Engineer: A lone tryptophan sits among the strands and loops of the binding site on our target, a phage tail terminator-like protein from Acinetobacter.

The target sequence is: MVASMAMTLEEARQVITSRLTTFTGITQDRVQYPNSPNFTVPTTGLWCRVTINYGPSFIAGLGNGLCYRDVGQIAIQCFGRKNTGEKALTQLADYWRAHLRELAVSHLEIPLVHAPRRSEDNDFVQYLVLADFRVN

The starting design, a 64-residue minibinder with two helices joined by a loop, is: DKRREIIIKQFIQMVKWYINQIEEALDERKKKKKKGKSSLAFFDIELLLYEFELYYKFFIEELQ

The predicted pose of the binder on its target:
């Protein structure tokens, strides 16, 4: 009884990841993908962390409930170390935002890519780029 | 109606899940701070809050 999903979790992961890996704004060995076995946080320079949240599977009772939602969120955290400047980091966030706007394919919509948001803690400054997605 | 009650129960379970995730991230941050180490837990918490905001909006739409 899986007729409620147009695209499986693994299919969505593959579609999203394959498009993210075409990003050229930073070398891909500086981009940490979910559950990556070989990533080490760089000691200098910018790096990114990718999180893909496939939303409806989180909701308790999804397999037993009346409501299922094929929505999710792609998060690109763009990191730089404190006191190393803002320009390259804001440019990286802008490049990711543009790339995510063009990610949509026939069964995966991107209705909104949010403006980048800055935060900082400890040794890092972060610009967060969020994209809402829907699977049809 | 019963559909609305089910949706509300699902929302409550989602809130509980996010509270637990945030508590775990706060604990991890506290442990690393005691050791004089940096952690990314603050950013994890921030991301969890944005994720929650997205799903809250969808749940509100379903209740209408």
């Amino acid at each position: 009884m899986v007729a409620s999903m147009a695209m499986t979790l693994e299919e969505a992961r593959q579609v999203i990841t394959s498009r993210l890996t075409t990003f050229t704004g930073i070398t891909q060995d500086r981009v940490q993908y979910p559950n990556s076995p070989n990533f080490t946080v760089p000691t200098t320079g910018l790096w990114c962390r990718v999180t893909i949240n496939y939303g409806p599977s989180f909701i308790a009772g999804l397999g037993n409930g009346l409501c299922y939602r094929d929505v999710g969120q792609i998060a690109i955290q763009c990191f730089g170390r404190k006191n190393t400047g803002e320009k390259a980091l804001t440019q990286l966030a802008d490049y990711w935002r543009a790339h995510l706007r063009e990610l949509a394919v026939s069964h995966l919509e991107i209705p909104l890519v949010h403006a980048p948001r800055r935060s900082e803690d400890n040794d890092f400054v972060q610009y967060l780029v969020l994209a809402d997605f829907r699977v049809n | 109606d019963k559909r609305r009650e089910i949706i509300i129960k699902q929302f409550i379970q989602m809130v509980k899940w996010y509270i637990n995730q945030i508590e775990e991230a706060l604990d991890e941050r506290k442990k690393k701070k005691k050791k004089g180490k940096s952690s990314l837990a603050f950013f994890d918490i921030e991301l969890l809050l944005y994720e929650f905001e997205l799903y809250y909006k969808f749940f509100i739409e379903e209740l209408q």

How are its mutants judged?

Analyst: Each is compared with the baseline, the best design so far. All structures and outcomes are computed predictions, with nothing measured in a lab.

Engineer: Is predicted binding diminished in the F42K/Y55N mutant, on the second helix?

Analyst: No; it is enhanced, and this becomes the baseline. Binder position 42 trades packing against target D121 for a hydrogen bond to the E120 backbone. Position 55 moves its hydrogen bond from the target's G55 backbone to Q73. The binder also shifts, bringing its Y18 into a hydrogen bond with target N53. Neither substitution can be credited alone.

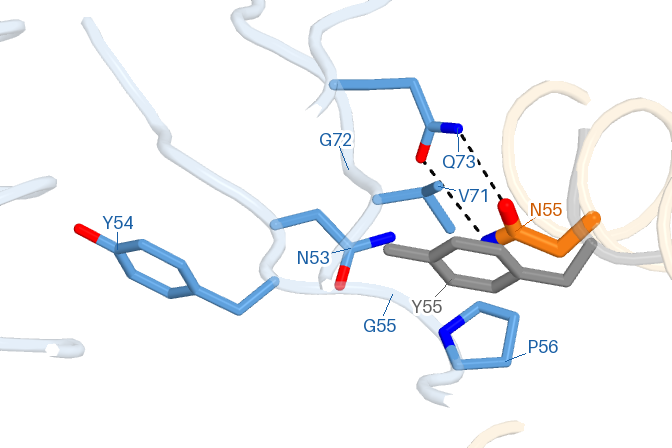
Y55N near target G55 and Q73, with the old side chain gray, the new one orange and target residues blue. Each close-up shows one of several predicted models, with close polar atoms joined by dashes; only those that persist from model to model count as bonds in the text.

Engineer: With Y18Q/Y50R, one on each helix, is binding tightened or loosened?

Analyst: Greatly loosened, the prediction says. Binder Q18 loses the bond to target N53. Binder Y50 hydrogen-bonds to target H114 and lies against R117, L128 and L130, whereas arginine keeps only the L130 packing and brings positive charge near R117. Repulsion and lost ring packing may both contribute.

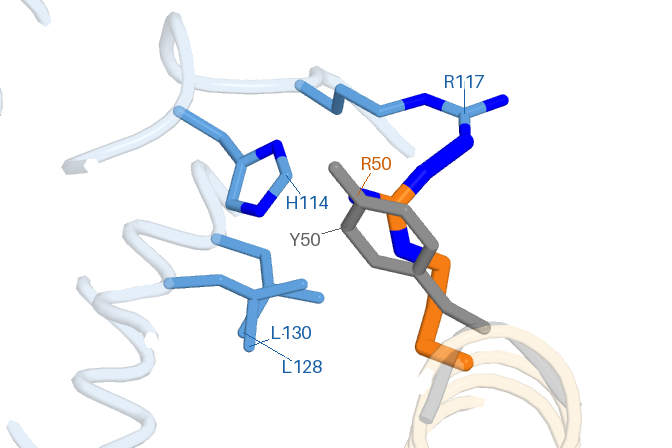
Y50R beside target H114, R117, L128 and L130.

Engineer: Does S38K/L47S, in the loop and second helix, represent an improvement?

Analyst: No, a large predicted regression. Binder K38 replaces a hydrogen bond to target D123 with salt bridges to D121 and D123. But binder L47 rests against target A75 and L128, and serine reaches only L128. The binder shifts, and the new charge pairs apparently cannot offset the loss of a hydrophobic side chain.

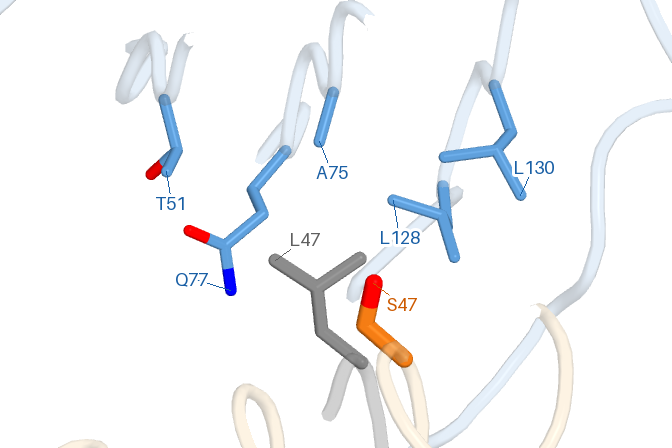
L47S near target T51, A75 and L128.

Engineer: What is the expected outcome of E51V, on the second helix?

Analyst: Likely comparable to the baseline, so it is not kept. Binder E51 hydrogen-bonds to target N53 and touches Q73, while valine simply leans on N53. That hydrogen bond seems dispensable.

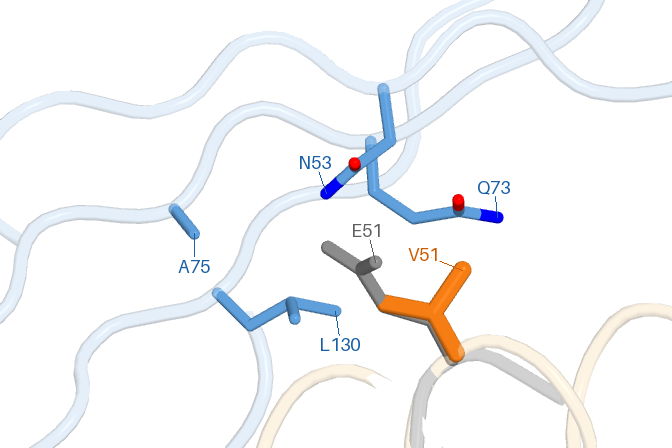
E51V beside target N53 and Q73.

Engineer: Is binding diminished in the E51Y mutant?

Analyst: No, it is predicted to be about the same, and E51 stays. The tyrosine spreads across target N53, Q73, A75 and L130, so covering more surface here brings no evident benefit.

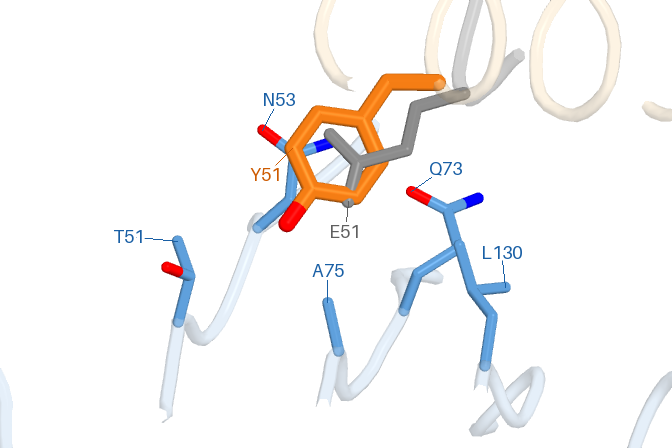
E51Y among target N53, Q73, A75 and L130.

Engineer: Does E62D, near the end of the second helix, tighten or loosen binding?

Analyst: It loosens it, by the look of the model. Either acid forms a salt bridge with target R69. Elsewhere, binder Y18 loses target N53, and binder L54 moves from target H114 to Q73. The shorter side chain may pull on the helix, but the contacts give no clear explanation.

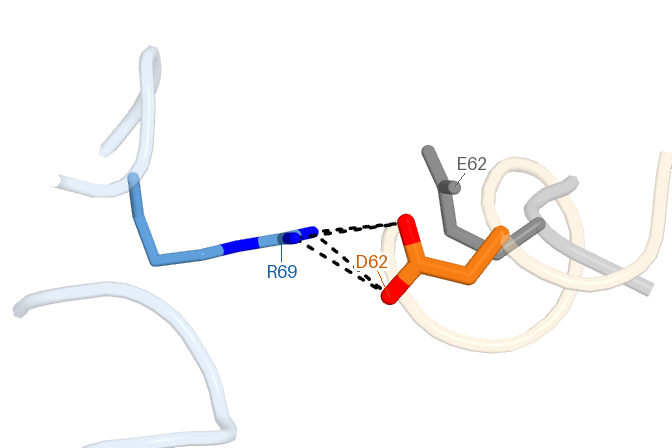
E62D beside target R69, with the old binder laid onto the new pose.

Engineer: Is S38T/Y50R an improvement?

Analyst: No, predicted binding is far worse. Binder T38 preserves the loop's hydrogen bond to target D123. Binder R50 again gives up target H114 and L128 and sits near the positive R117. Both mutants containing Y50R fare badly, which casts suspicion on it, though neither isolates it.

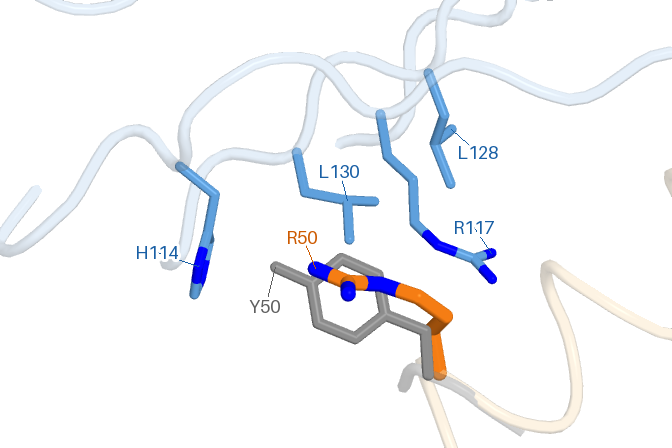
Y50R with target H114, R117, L128 and L130.

Engineer: Report the expected outcome of F43L/D44Y, on the second helix.

Analyst: Likely much impaired. Binder F43 nestles among target F79, S119, E120, D121, F124 and Q126, and leucine no longer reaches F124. Replacing binder D44 removes a salt bridge to target R49, leaving a tyrosine that only grazes T51, N53 and Q77. Either loss could matter.

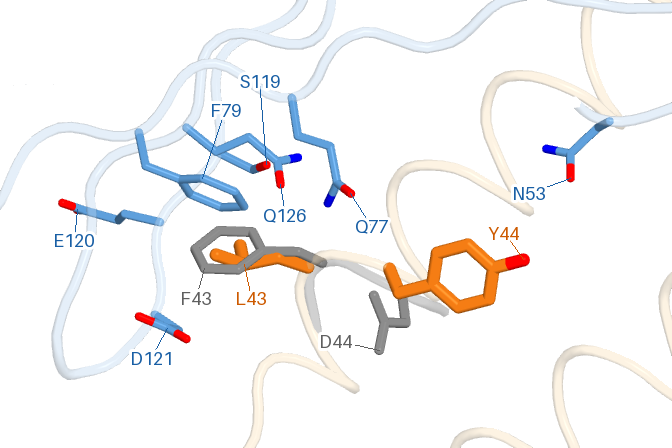
F43L/D44Y near target N53, Q77, F79 and Q126.

Engineer: Is binding diminished with L47S alone?

Analyst: Yes, sharply, according to the prediction. Serine again keeps target L128 but loses A75, and the binder shifts, breaking the bond from its N55 to target Q73. This substitution is enough to do the damage, probably because a small polar group cannot fill the nonpolar patch that leucine covers.

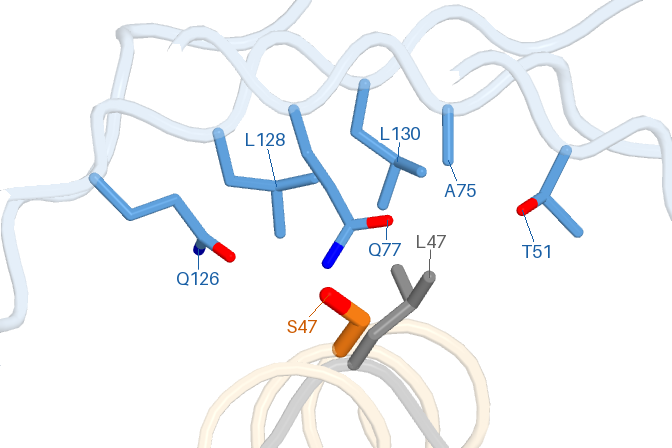
L47S beside target A75, Q77 and L128.

Engineer: With F43I/F59I, both on the second helix, is binding tightened or loosened?

Analyst: Much loosened, as modelled. Binder position 59 still touches target P56, but I43 loses target F79, S119 and F124. That suggests a short, branched side chain is a poor stand-in for a ring beside those aromatic residues, although F59I may share the blame.

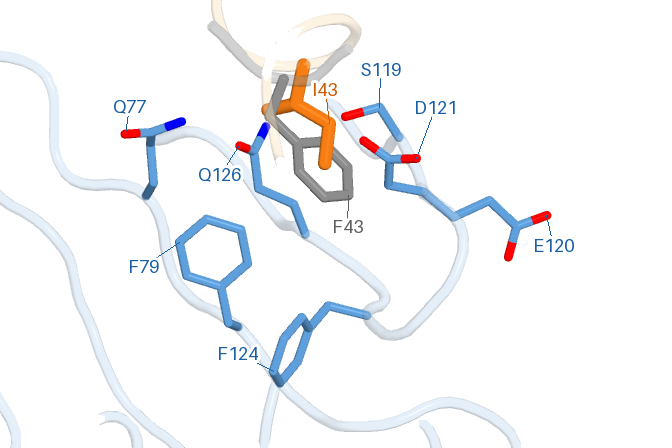
F43I near target F79, S119, F124 and Q126.

Engineer: Does R3M, at the start of the first helix, improve binding?

Analyst: No; predicted binding is neither better nor worse, and R3 stays. Neither side chain makes a lasting target contact. The salt bridge from binder E62 to target R69 disappears at no apparent cost.

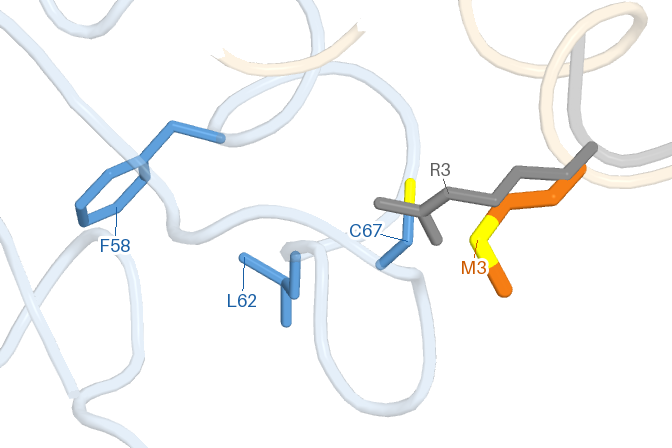
R3M with target F58, L62 and C67.

Engineer: What is expected of I6E/N55K, one on each helix?

Analyst: Binding is likely impaired. Binder I6 brushes target I59, and glutamate lets go of it. At binder position 55, lysine rests on target P56 and forfeits the hydrogen bond to Q73. A compact amide may fit better there, but the two effects cannot be separated.

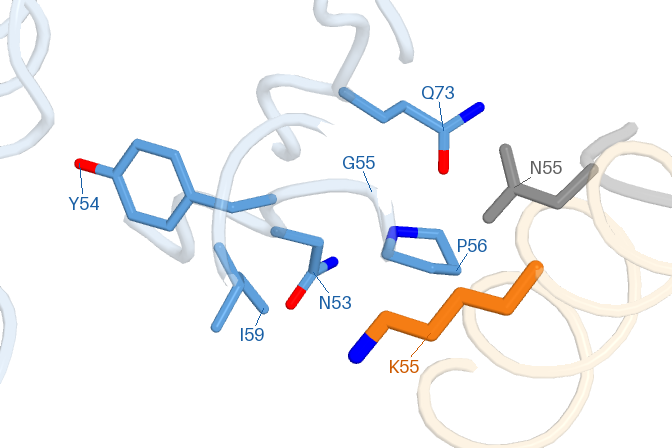
N55K near target N53, P56 and Q73.

Engineer: Is binding diminished in the L54F mutant, on the second helix?

Analyst: No; it is predicted to be enhanced, and L54F joins the baseline. Leucine touches target H114, whereas phenylalanine lies over V71, G72, Q73 and D132. Glycine has no side chain, so target G72 plausibly leaves room for a flat ring against the strand. Binder N55 also takes over from Y18 and E51 in hydrogen-bonding to target N53.

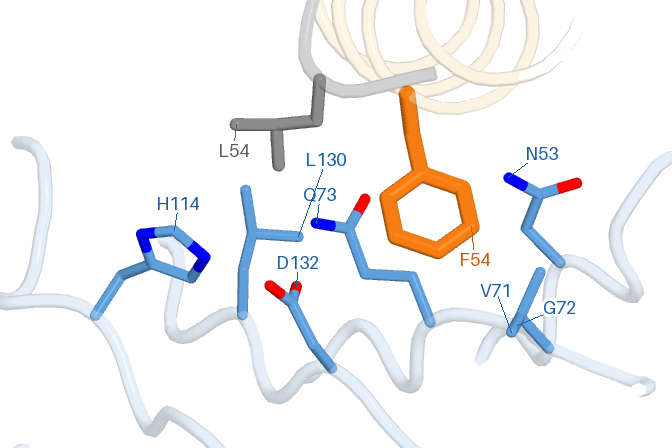
L54F among target V71, G72, Q73, H114 and D132.

Engineer: Does K42N/F43N, early in the second helix, tighten or loosen binding?

Analyst: The model has it greatly loosened. Both asparagines make backbone hydrogen bonds with target D121, and binder N43 bonds to target S119. However, position 42 loses its bond to target E120 and position 43 loses target F124. Polar contacts seem a poor exchange for aromatic packing here.

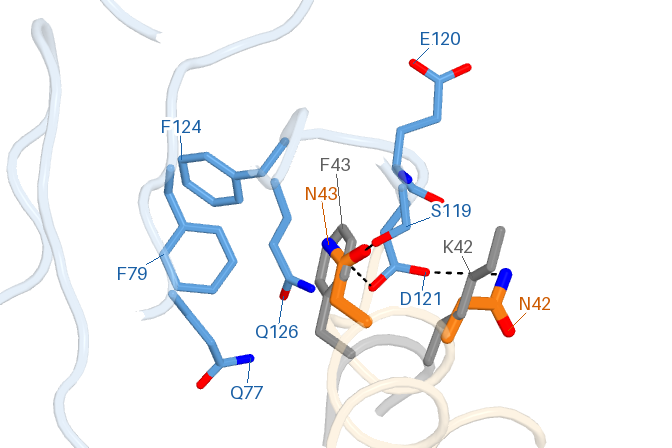
K42N/F43N near target F79, S119, E120, D121 and F124.

Engineer: Does I7V, on the first helix, represent an improvement?

Analyst: No; computed binding is about level, so I7 remains. Neither residue steadily engages the target in this comparison, so trimming a methyl group would be expected to matter little.

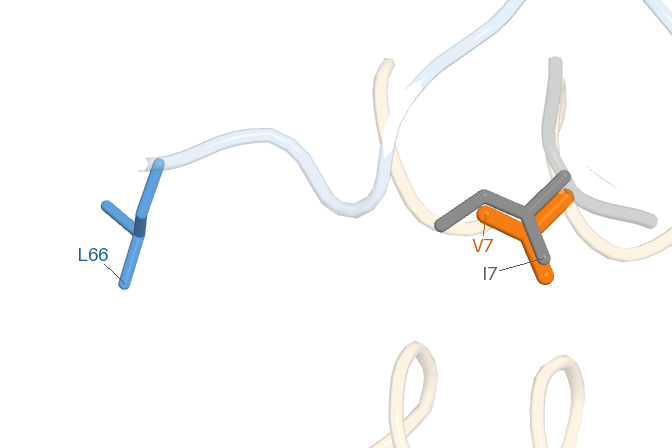
I7V with target L66.

Engineer: Give the expected outcome of S38P/F59Y, in the loop and second helix.

Analyst: Likely improved, and both enter the baseline. Binder P38 exchanges a hydrogen bond to target D123 for packing against D123 and F124, and may stiffen the loop. Binder Y59 keeps target P56 and adds target F58. On the first helix, binder R3 and Q10 now hydrogen-bond to the backbones of target I59 and S57, respectively. The gain could come from either substitution or both.

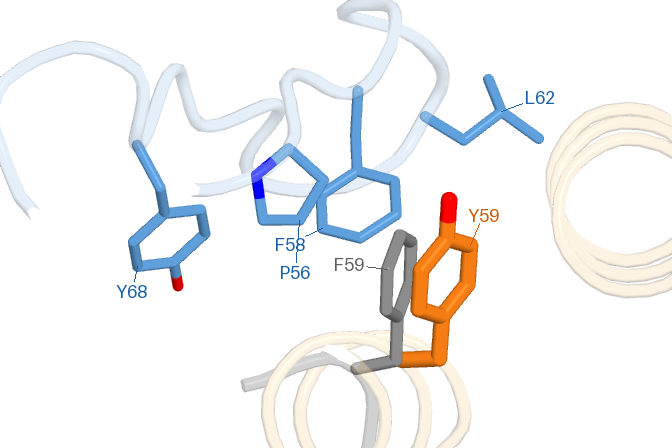
F59Y beside target P56, F58 and Y68.

Engineer: Is binding diminished in R3V/E51K, which alters both helices?

Analyst: Yes, diminished in the prediction. Binder V3 loses arginine's contacts with target I59 and G61, and binder Q10 releases target S57. Binder K51 still touches target N53 and adds T51. Position 3 tolerates methionine in the earlier baseline, where it is not engaged, so it may matter only now. The charge reversal at 51 could also be responsible.

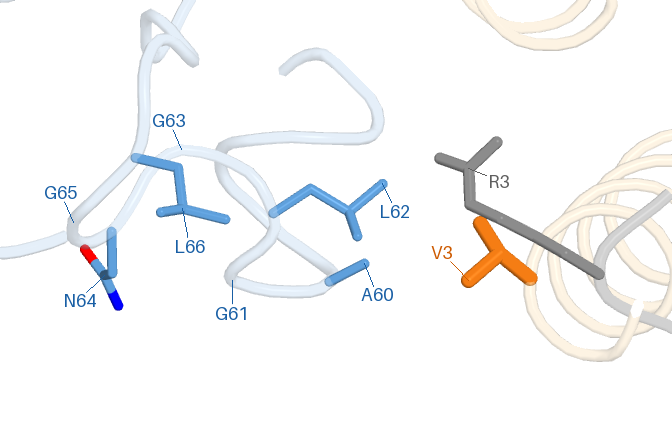
R3V near the target loop from A60 to L66.

Engineer: With L40K/F43I, in the loop and second helix, is binding tightened or loosened?

Analyst: Severely loosened, by the look of the prediction. Binder L40 sits against the target's tryptophan, W47, along with F79 and F124. Lysine loses W47 and puts positive charge near target R49, while binder I43 loses target S119 and F124. Both substitutions plausibly weaken the hold on the same aromatic patch.

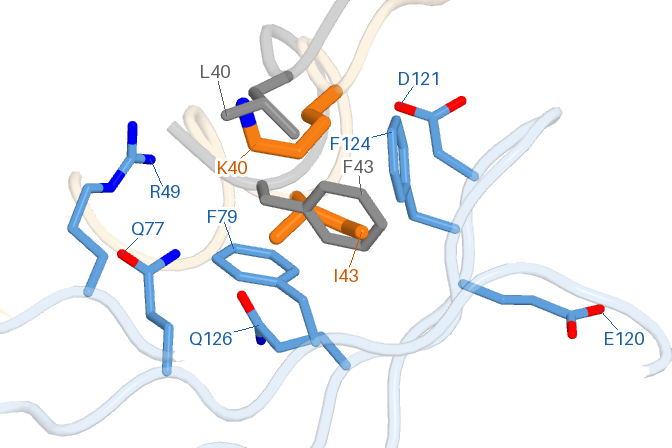
L40K/F43I near target R49, F79, F124 and Q126.

Engineer: Which design comes out best overall?

Analyst: The one carrying S38P/F42K/L54F/Y55N/F59Y. Its predicted binding is far better than the starting design's, and its interface is modelled with confidence.

Its sequence is: DKRREIIIKQFIQMVKWYINQIEEALDERKKKKKKGKPSLAKFDIELLLYEFEFNYKFYIEELQ

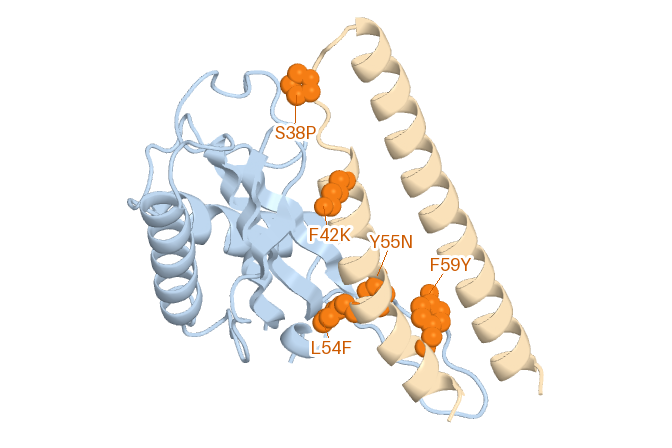
The final complex, with the target pale blue, the binder pale orange and side chains that differ from the start as orange spheres.

Engineer: What does this target want from a binder?

Analyst: The predictions favor a hydrophobic stripe running from the binder's loop along its second helix. Binder L40 and an aromatic F43 cover the patch formed by target W47, F79 and F124. Leucine at 47 covers target A75 and L128, tyrosine at 50 lies along target R117, L128 and L130, and phenylalanine at 54 sits over target G72 and Q73. Single substitutions support the choices at 47 and 54; the others are inferred from pairs.

Around that stripe, the favored design pairs binder D44 with target R49, and hydrogen-bonds binder K42 to the target's E120 backbone and binder N55 to target N53. Binder P38 and Y59, favored together, extend the packing at either end, while binder R3 and Q10 hold the backbone of a target loop. Binder position 51 accepts valine or tyrosine in an earlier baseline.

The predictions argue against mutants that remove the ring at binder position 43, make 47 small and polar, shorten E62, or place positive charge beside target R49 or R117. Where the hydrophobic stripe is broken, added hydrogen bonds and salt bridges do not restore predicted binding.